Biochemist: How does an antibody grip a surface where greasy side chains sit among threonines, charged groups and exposed backbone? That is the problem posed by this MoaD/ThiS family protein from Thermomonas.

The target sequence is: MNITLQLFGRFRDFADAPELHLELPGVTTTAEFRAGFEAWARAHWPDAAIALLQASAIATDTTLLHPRTPLPADGRLALLPPVSGG

The starting antibody Fv is: VH: EVQLVESGGGLVQPGGSLRLSCAASGFDIEIFVMHWVRQAPGKGLEWVASIMPIWDETSYADSVKGRFTISADTSKNTAYLQMNSLRAEDTAVYYCARGKRNYEDDDDGGTVFDYWGQGTLVTVSS VL: DIQMTQSPSSLSASVGDRVTITCRASQSISDYLAWYQQKPGKAPKLLIYSASSLQSGVPSRFSGSRSGTDFTLTISSLQPEDFATYYCQQYRSGTTFGQGTKVEIK

The predicted pose of the binder on its target:
């Protein structure tokens, strides 16, 4: 499945562009996406980014995605890190 | 379609309390920064408070710290502003606003407000 | 604290005129500047963000520019519906609005 993943906050530090374009075969749910993306991230990003990823939410441009929710048909997702609040 | 509807404004005496509500539709408030911005009669705009509900992160203008509390009930898709110890200078139209999700490279700053409600009037008068 | 000084405080113009409104920041805010339009009795509407980026659905006669700490909103050909008050907002550090510029139809 072709995924366009919008990066926010500290995730911008790990990538050259504000979006990642990924092809993750056999991924249909948000839980499957998270697992596939985490495997990708372990190969491309430092360990600090993995911890951030595990604390982050996956959403569309309007809606929080639950683990068993099917991915949107357009493959457009957002990766939302915790806000540093003090 | 994104909508924000404020309610709870009215006339209140100095030292009184009032609770404003902002009912949202067309998006999940849980994943957006929600704001209150006020406008005194004939005056400009003043940011009041913000919340990012998924992380329970809040911030306040110095003029309202300790008196106002912003909160959210994500099950009702509604943000709130609890206003205590009200003063005459708190008289304003209070707008609920949604923070624009920032996609730009240098986005370490604050936010802009891409959707606004119609506002609710709070009058603090003896 | 970052102060935003808007000028002029008001202006009168005719339909079809080119209108410019200026905001000056008290210190560098990079491109973290937005412009809003507010019509009487209505909430503000976002026009421009990041100094020069046009918000979706906003007519192309609106544009924004930056020179150092000076920011300009331009309406290339004023329309009757552009009668309003305009506010700038810095969002580099917290949020500060300018005092507003009232645009009146001559």
């Amino acid at each position: 499945m072709n995924i366009t993943l919008q990066l926010f906050g500290r995730f911008r530090d790990f990538a050259d562009a504000p979006e990642l374009h990924l092809e993750l075969p056999g991924v249909t749910t948000t839980a499957e996406f998270r697992a596939g993306f985490e495997a990708w991230a372990r190969a491309h990003w430092p360990d600090a980014a993995i911890a951030l990823l595990q604390a982050s939410a996956i959403a569309t441009d309007t809606t929080l995605l639950h683990p068993r929710t099917p991915l949107p048909a357009d493959g457009r997702l957002a990766l939302l890190p915790p806000v540093s609040g003090g | 379609e994104v909508q924000l509807v404020e309610s709870g404004g009215g006339l209140v005496q100095p030292g009184g309390s009032l609770r404003l509500s902002c009912a949202a539709s067309g998006f999940d408030i849980e994943i957006f920064v929600m704001h209150w911005v006020r406008q005194a009669p004939g005056k400009g705009l003043e940011w009041v408070a913000s919340i990012m509900p998924i992380w329970d992160e809040t911030s306040y203008a110095d003029s309202v710290k300790g008196r106002f509390t912003i909160s959210a009930d994500t099950s009702k898709n509604t943000a709130y502003l609890q206003m205590n110890s009200l003063r005459a200078e708190d008289t304003a139209v209070y707008y609920c606003a949604r923070g624009k999700r920032n996609y730009e490279d240098d986005d370490d700053g604050g936010t802009v407000f891409d959707y606004w409600g119609q506002g609710t009037l709070v009058t603090v008068s003896s | 604290d970052i102060q935003m000084t808007q000028s002029p405080s008001s202006l009168s113009a005719s339909v079809g005129d080119r209108v410019t409104i200026t905001c000056r920041a008290s210190q560098s805010i990079s491109d973290y500047l937005a412009w809003y339009q507010q019509k009487p009795g209505k909430a503000p509407k976002l026009l421009i963000y990041s100094a020069s980026s046009l918000q979706s659905g906003v007519p192309s006669r609106f544009s924004g520019s930056r020179s150092g700490t000076d920011f300009t909103l331009t309406i290339s050909s004023l329309q009757p519906e552009d009668f309003a008050t305009y506010y700038c907002q810095q969002y580099r550090s917290g949020t500060t609005f300018g005092q507003g510029t009232k645009v009146e139809i001559k």

Structural biologist: The effect of each edit is inferred from a model's assessment of the interface, so structures and outcomes alike are computed, not measured. Numbering runs sequentially along each chain.

Biochemist: The first design has leucine in place of heavy-chain Ile54, glycine in place of Asp105 and tyrosine in place of Asp108. What happens?

Structural biologist: It is predicted to bind better and becomes the working design. Asp108 has no stable partner, whereas the tyrosine lies against target Leu80, Pro81 and Val83 and hydrogen-bonds to the Pro81 backbone. Asp105 only grazes target Arg12; glycine makes a backbone hydrogen bond to it. Leu54 touches target Leu64 more lightly than isoleucine does. Covering a nonpolar patch with a ring plausibly helps, but the edits arrive together, so none can claim the gain.

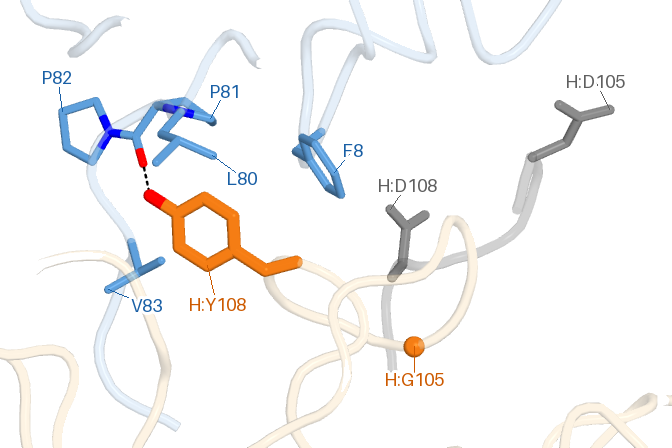
Tyrosine in place of heavy-chain Asp108 and glycine in place of Asp105, with old side chains gray, new ones orange and target residues, including Leu80, Pro81 and Val83, blue. In every panel, a dashed line is a polar contact in that particular model; the text counts only contacts that most of the models share.

Biochemist: What about leucine in place of heavy-chain Gly26, with asparagine in place of Glu57?

Structural biologist: That is expected to be a much weaker binder. In the working design, Gly26 brushes target Thr62 and Glu57 rests on target Val83. The variant cannot be placed reliably, leaving the cause open.

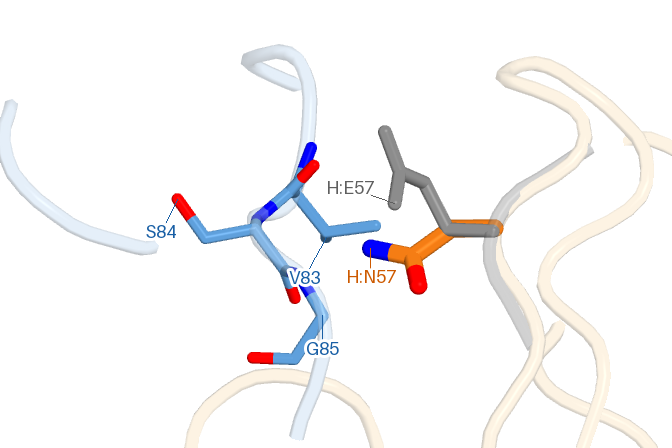
Asparagine in place of heavy-chain Glu57, overlaid near target Val83, Ser84 and Gly85.

Biochemist: And glutamine in place of heavy-chain Asp28, in CDR-H1?

Structural biologist: It is predicted to bind better, and the edit stays. Both residues pair backbone to backbone with target Thr62 and hydrogen-bond to the backbone of target Leu64. Glutamine also leans on target Thr63, perhaps because a longer, neutral side chain settles more easily along this loop.

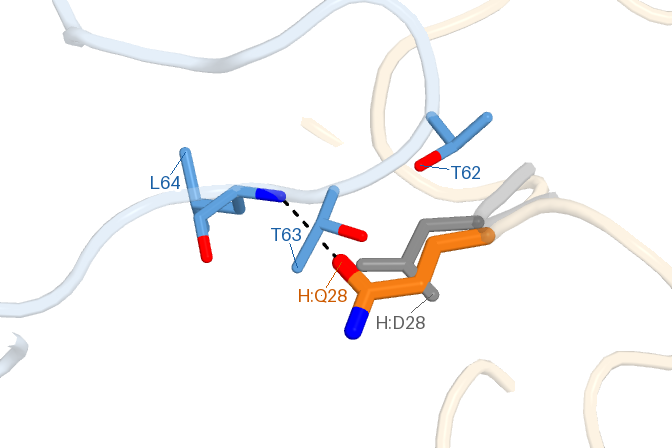
Glutamine in place of heavy-chain Asp28, beside target Thr62, Thr63 and Leu64.

Biochemist: Nearby, what does alanine in place of heavy-chain Glu30 do?

Structural biologist: The design is predicted to bind far worse. Glu30 only skims target Leu64, and the alanine version has no trustworthy pose, so the contacts don't explain the loss.

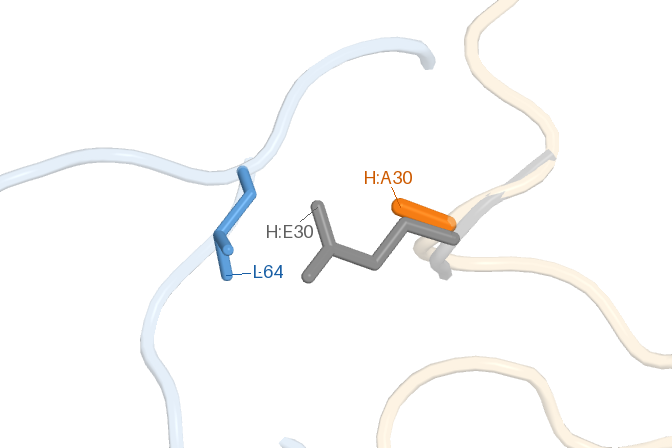
Alanine in place of heavy-chain Glu30, overlaid near target Leu64.

Biochemist: In CDR-H3, how does leucine in place of heavy-chain Tyr103 fare?

Structural biologist: A stronger binder is expected, and this becomes the working design. Tyrosine sits against target Gln6 and Phe8. Leucine contacts target Phe8 and Pro18, while its backbone hydrogen-bonds to target Arg12. A smaller hydrophobic side chain may let the loop seat more comfortably.

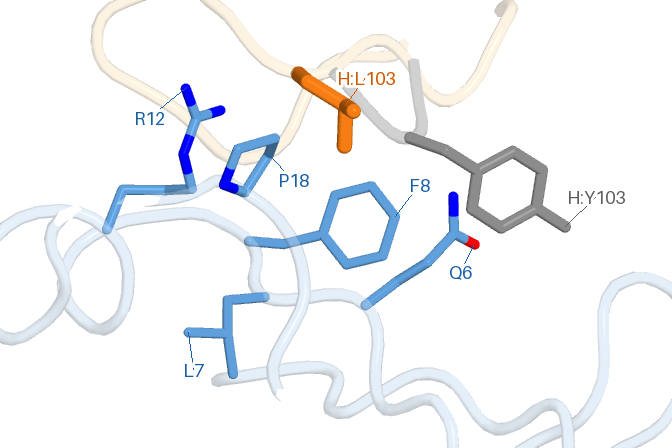
Leucine in place of heavy-chain Tyr103, with target Gln6, Phe8, Arg12 and Pro18.

Biochemist: Suppose we have lysine in place of heavy-chain Leu54 and arginine in place of Tyr108?

Structural biologist: That pair is predicted to bind much worse, with no dependable pose. Leu54 lies at the edge of target Ala57 and Leu64, and Tyr108 covers target Phe8, Leu80, Pro81 and Val83. Burying charge against such nonpolar surfaces is probably costly, though either edit could be responsible.

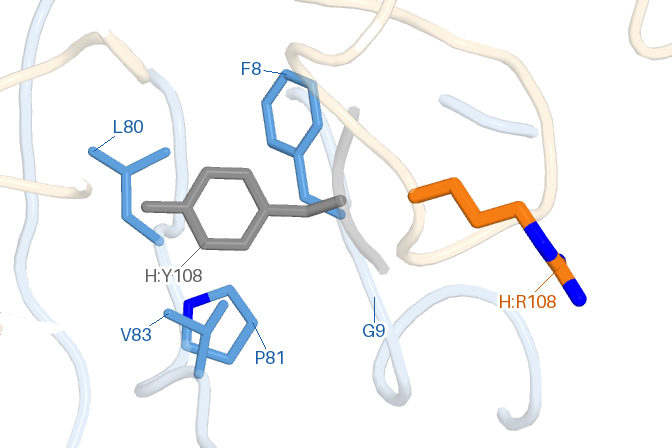
Arginine in place of heavy-chain Tyr108, overlaid near target Phe8, Leu80, Pro81 and Val83.

Biochemist: What of arginine in place of heavy-chain Asn102?

Structural biologist: It is expected to be a far weaker binder. Either residue only grazes target Phe8, but neighbouring heavy-chain Leu103 loses its hold on target Phe8 and Pro18. That suggests the long side chain disturbs the loop.

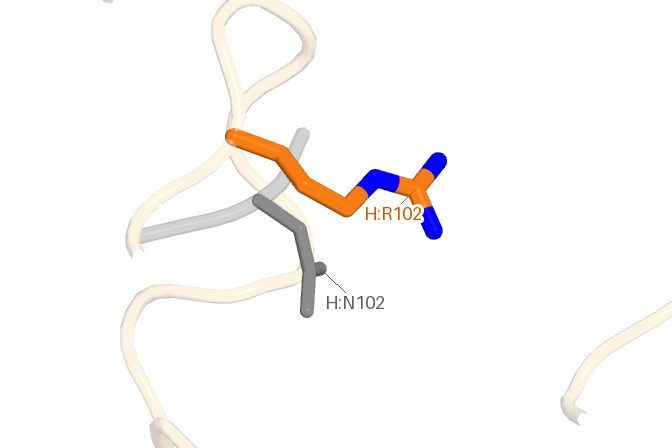
Arginine in place of heavy-chain Asn102, with no target residue near enough to draw.

Biochemist: How about serine in place of heavy-chain Gly26 and tyrosine in place of Phe27?

Structural biologist: This design is predicted to bind better, and both edits carry forward. Position 26 still brushes target Thr62 and position 27 still rests on it, while heavy-chain Leu103 loses contact with target Phe8. Added hydroxyls may suit this polar edge, but the contacts offer no clear explanation.

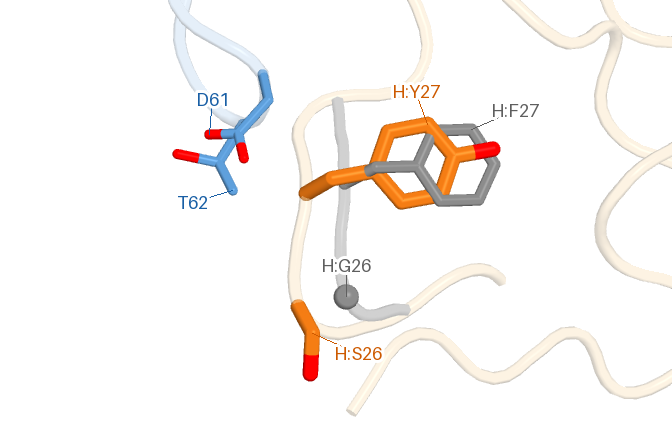
Serine in place of heavy-chain Gly26 and tyrosine in place of Phe27, with target Asp61 and Thr62.

Biochemist: On that background, what does arginine in place of heavy-chain Asn102 give?

Structural biologist: Again, it is predicted to bind far worse. The Asn102 backbone now hydrogen-bonds to target Arg12, and the variant finds no convincing pose. Bulk or repulsion between the arginines could be the reason.

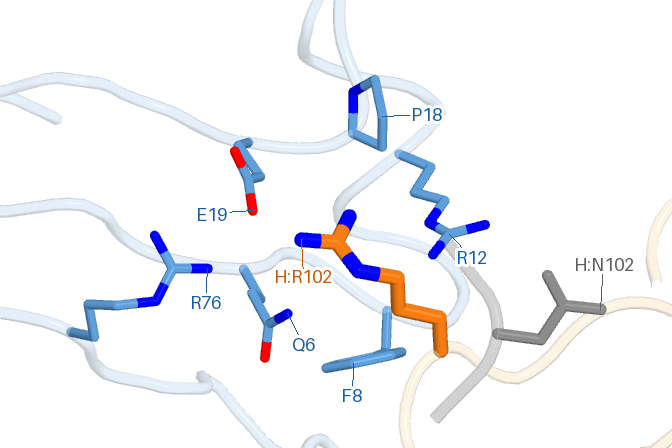
Arginine in place of heavy-chain Asn102, overlaid near target Phe8, Arg12, Glu19 and Arg76.

Biochemist: And aspartate in place of heavy-chain Gly105, restoring the starting residue?

Structural biologist: A much weaker binder is expected, although the backbone hydrogen bond to target Arg12 survives. So glycine itself matters here, possibly because it permits a loop shape that strains aspartate.

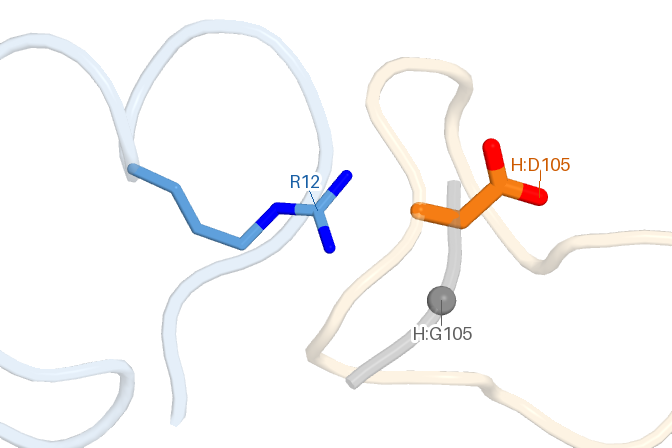
Aspartate in place of heavy-chain Gly105, beside target Arg12.

Biochemist: Further along CDR-H3, what about leucine in place of heavy-chain Thr111?

Structural biologist: It is predicted to bind much worse. Neither residue touches the target consistently, so any explanation, such as altered support for the loop, is conjecture.

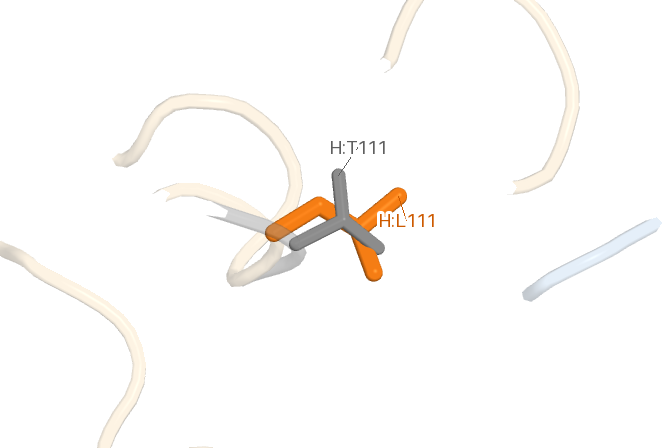
Leucine in place of heavy-chain Thr111, with no target residue within drawing range.

Biochemist: What if arginine in place of heavy-chain Asn102 comes together with aspartate in place of Gly105?

Structural biologist: The combination is expected to be a far weaker binder. Both positions lose their backbone hydrogen bonds to target Arg12. Heavy-chain Leu103 leaves target Pro18, and heavy-chain Tyr108 leaves target Phe8. A new contact between heavy-chain Glu30 and target Leu64 apparently cannot compensate.

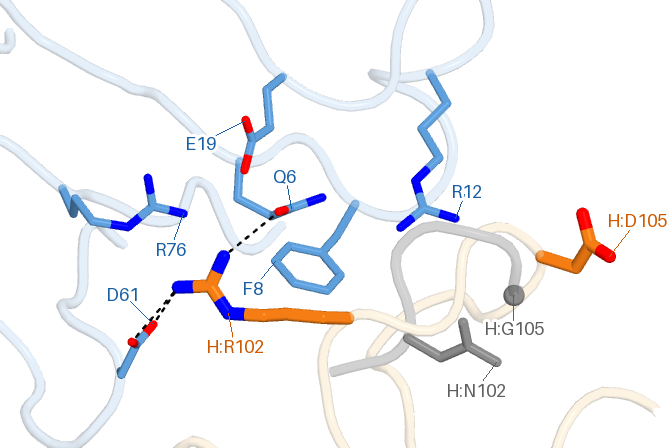
Arginine in place of heavy-chain Asn102 and aspartate in place of Gly105, with target Phe8, Arg12 and Glu19.

Biochemist: Consider leucine in place of heavy-chain Phe32, tyrosine in place of Leu54 and aspartate in place of Leu103.

Structural biologist: That design is predicted to bind far worse, and its placement is uncertain. In the working design, Phe32 meets target Asp61, Leu54 nestles against target Leu64 and Leu80, and Leu103 touches target Gln6, Pro18 and Glu19. Aspartate might repel that glutamate, or tyrosine might crowd the target's leucines, but the effects cannot be separated.

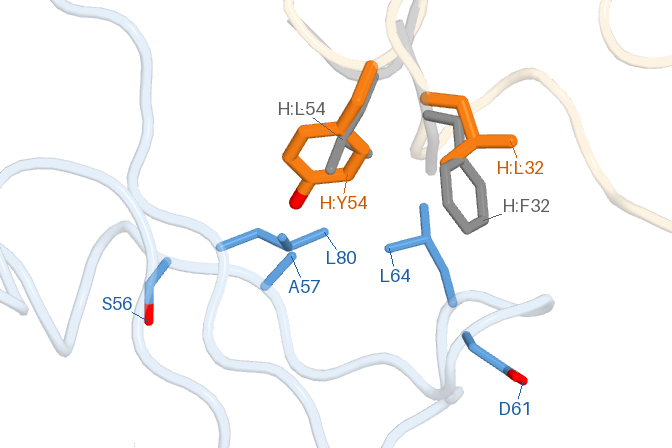
Tyrosine in place of heavy-chain Leu54 and leucine in place of Phe32, with target Asp61, Leu64 and Leu80.

Biochemist: And isoleucine in place of both heavy-chain Phe32 and Asn102?

Structural biologist: The prediction is a much weaker binder, without a reliable pose. The edits remove the ring lying against target Asp61 and put a branched side chain where the backbone bonds to target Arg12. Either might unsettle its loop.

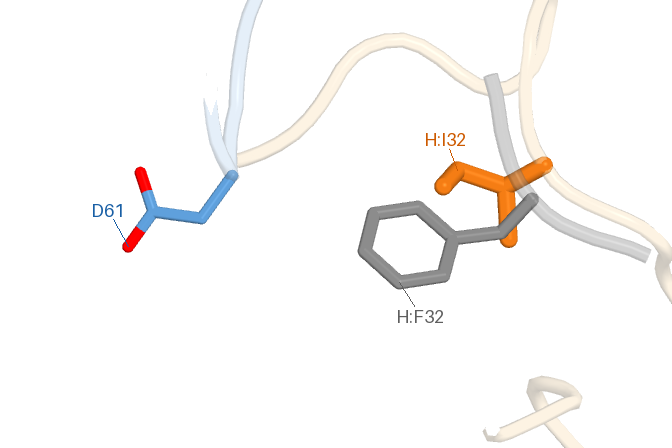
Isoleucine in place of heavy-chain Phe32, overlaid near target Asp61.

Biochemist: What follows from asparagine in place of heavy-chain Leu103 and phenylalanine in place of Tyr108?

Structural biologist: It is predicted to bind much worse, and no credible arrangement emerges. Asparagine brings a polar amide to where leucine meets target Pro18. Phenylalanine keeps the ring but lacks the hydroxyl that probably bonds to the backbone of target Pro81. Either change could account for the result.

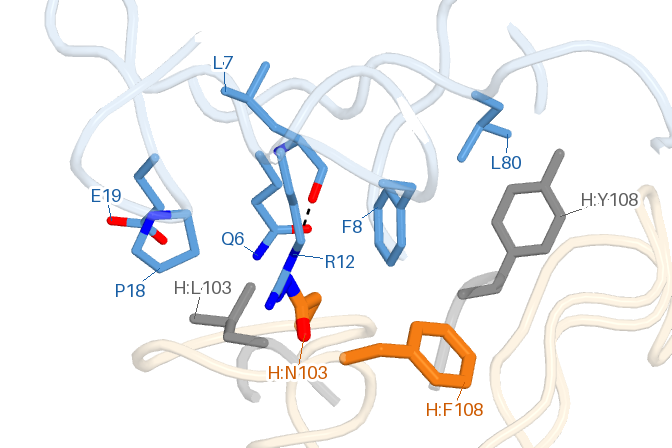
Asparagine in place of heavy-chain Leu103 and phenylalanine in place of Tyr108, with target Phe8, Arg12, Pro18 and Leu80.

Biochemist: Which design comes out best overall?

Structural biologist: The one carrying heavy-chain Ser26, Tyr27, Gln28, Leu54, Leu103, Gly105 and Tyr108, with no light-chain edits. It is expected to be a far stronger binder than the start, and its interface is modelled with confidence.

Its sequence is: VH: EVQLVESGGGLVQPGGSLRLSCAASSYQIEIFVMHWVRQAPGKGLEWVASIMPLWDETSYADSVKGRFTISADTSKNTAYLQMNSLRAEDTAVYYCARGKRNLEGDDYGGTVFDYWGQGTLVTVSS VL: DIQMTQSPSSLSASVGDRVTITCRASQSISDYLAWYQQKPGKAPKLLIYSASSLQSGVPSRFSGSRSGTDFTLTISSLQPEDFATYYCQQYRSGTTFGQGTKVEIK

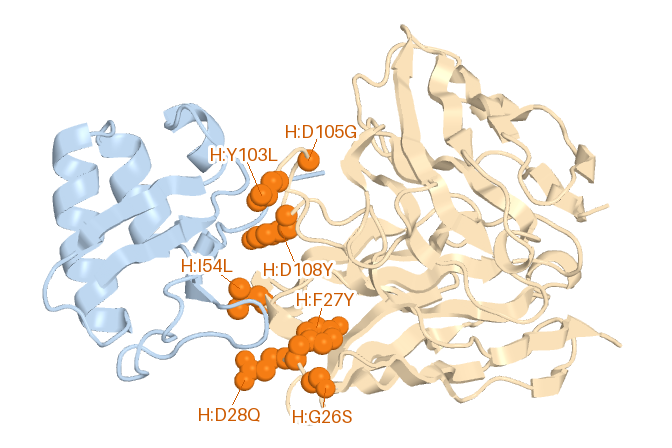
The whole final complex, with the target pale blue, the binder pale orange and side chains that differ from the start as orange spheres.

Biochemist: So what does this target want from a binder?

Structural biologist: The predictions favor hydrophobic cover framed by backbone hydrogen bonds, all supplied by heavy-chain residues. Ile31 and Leu54 cover target Leu64 and Leu80, while Trp55 and Tyr108, aromatics that can donate hydrogen bonds, engage target Pro81. Neutral Gln28, with the rings of Tyr27 and Phe32, follows the target loop from Asp61 to Leu64. In CDR-H3, compact Asn102, aliphatic Leu103 and flexible Gly105 offer their backbones to target Arg12.

The predictions disfavor arginine at heavy-chain 102, aspartate at 105, and positive charges introduced together at 54 and 108. They also favor keeping heavy-chain Glu30 and Thr111, even though these make little or no contact with the target.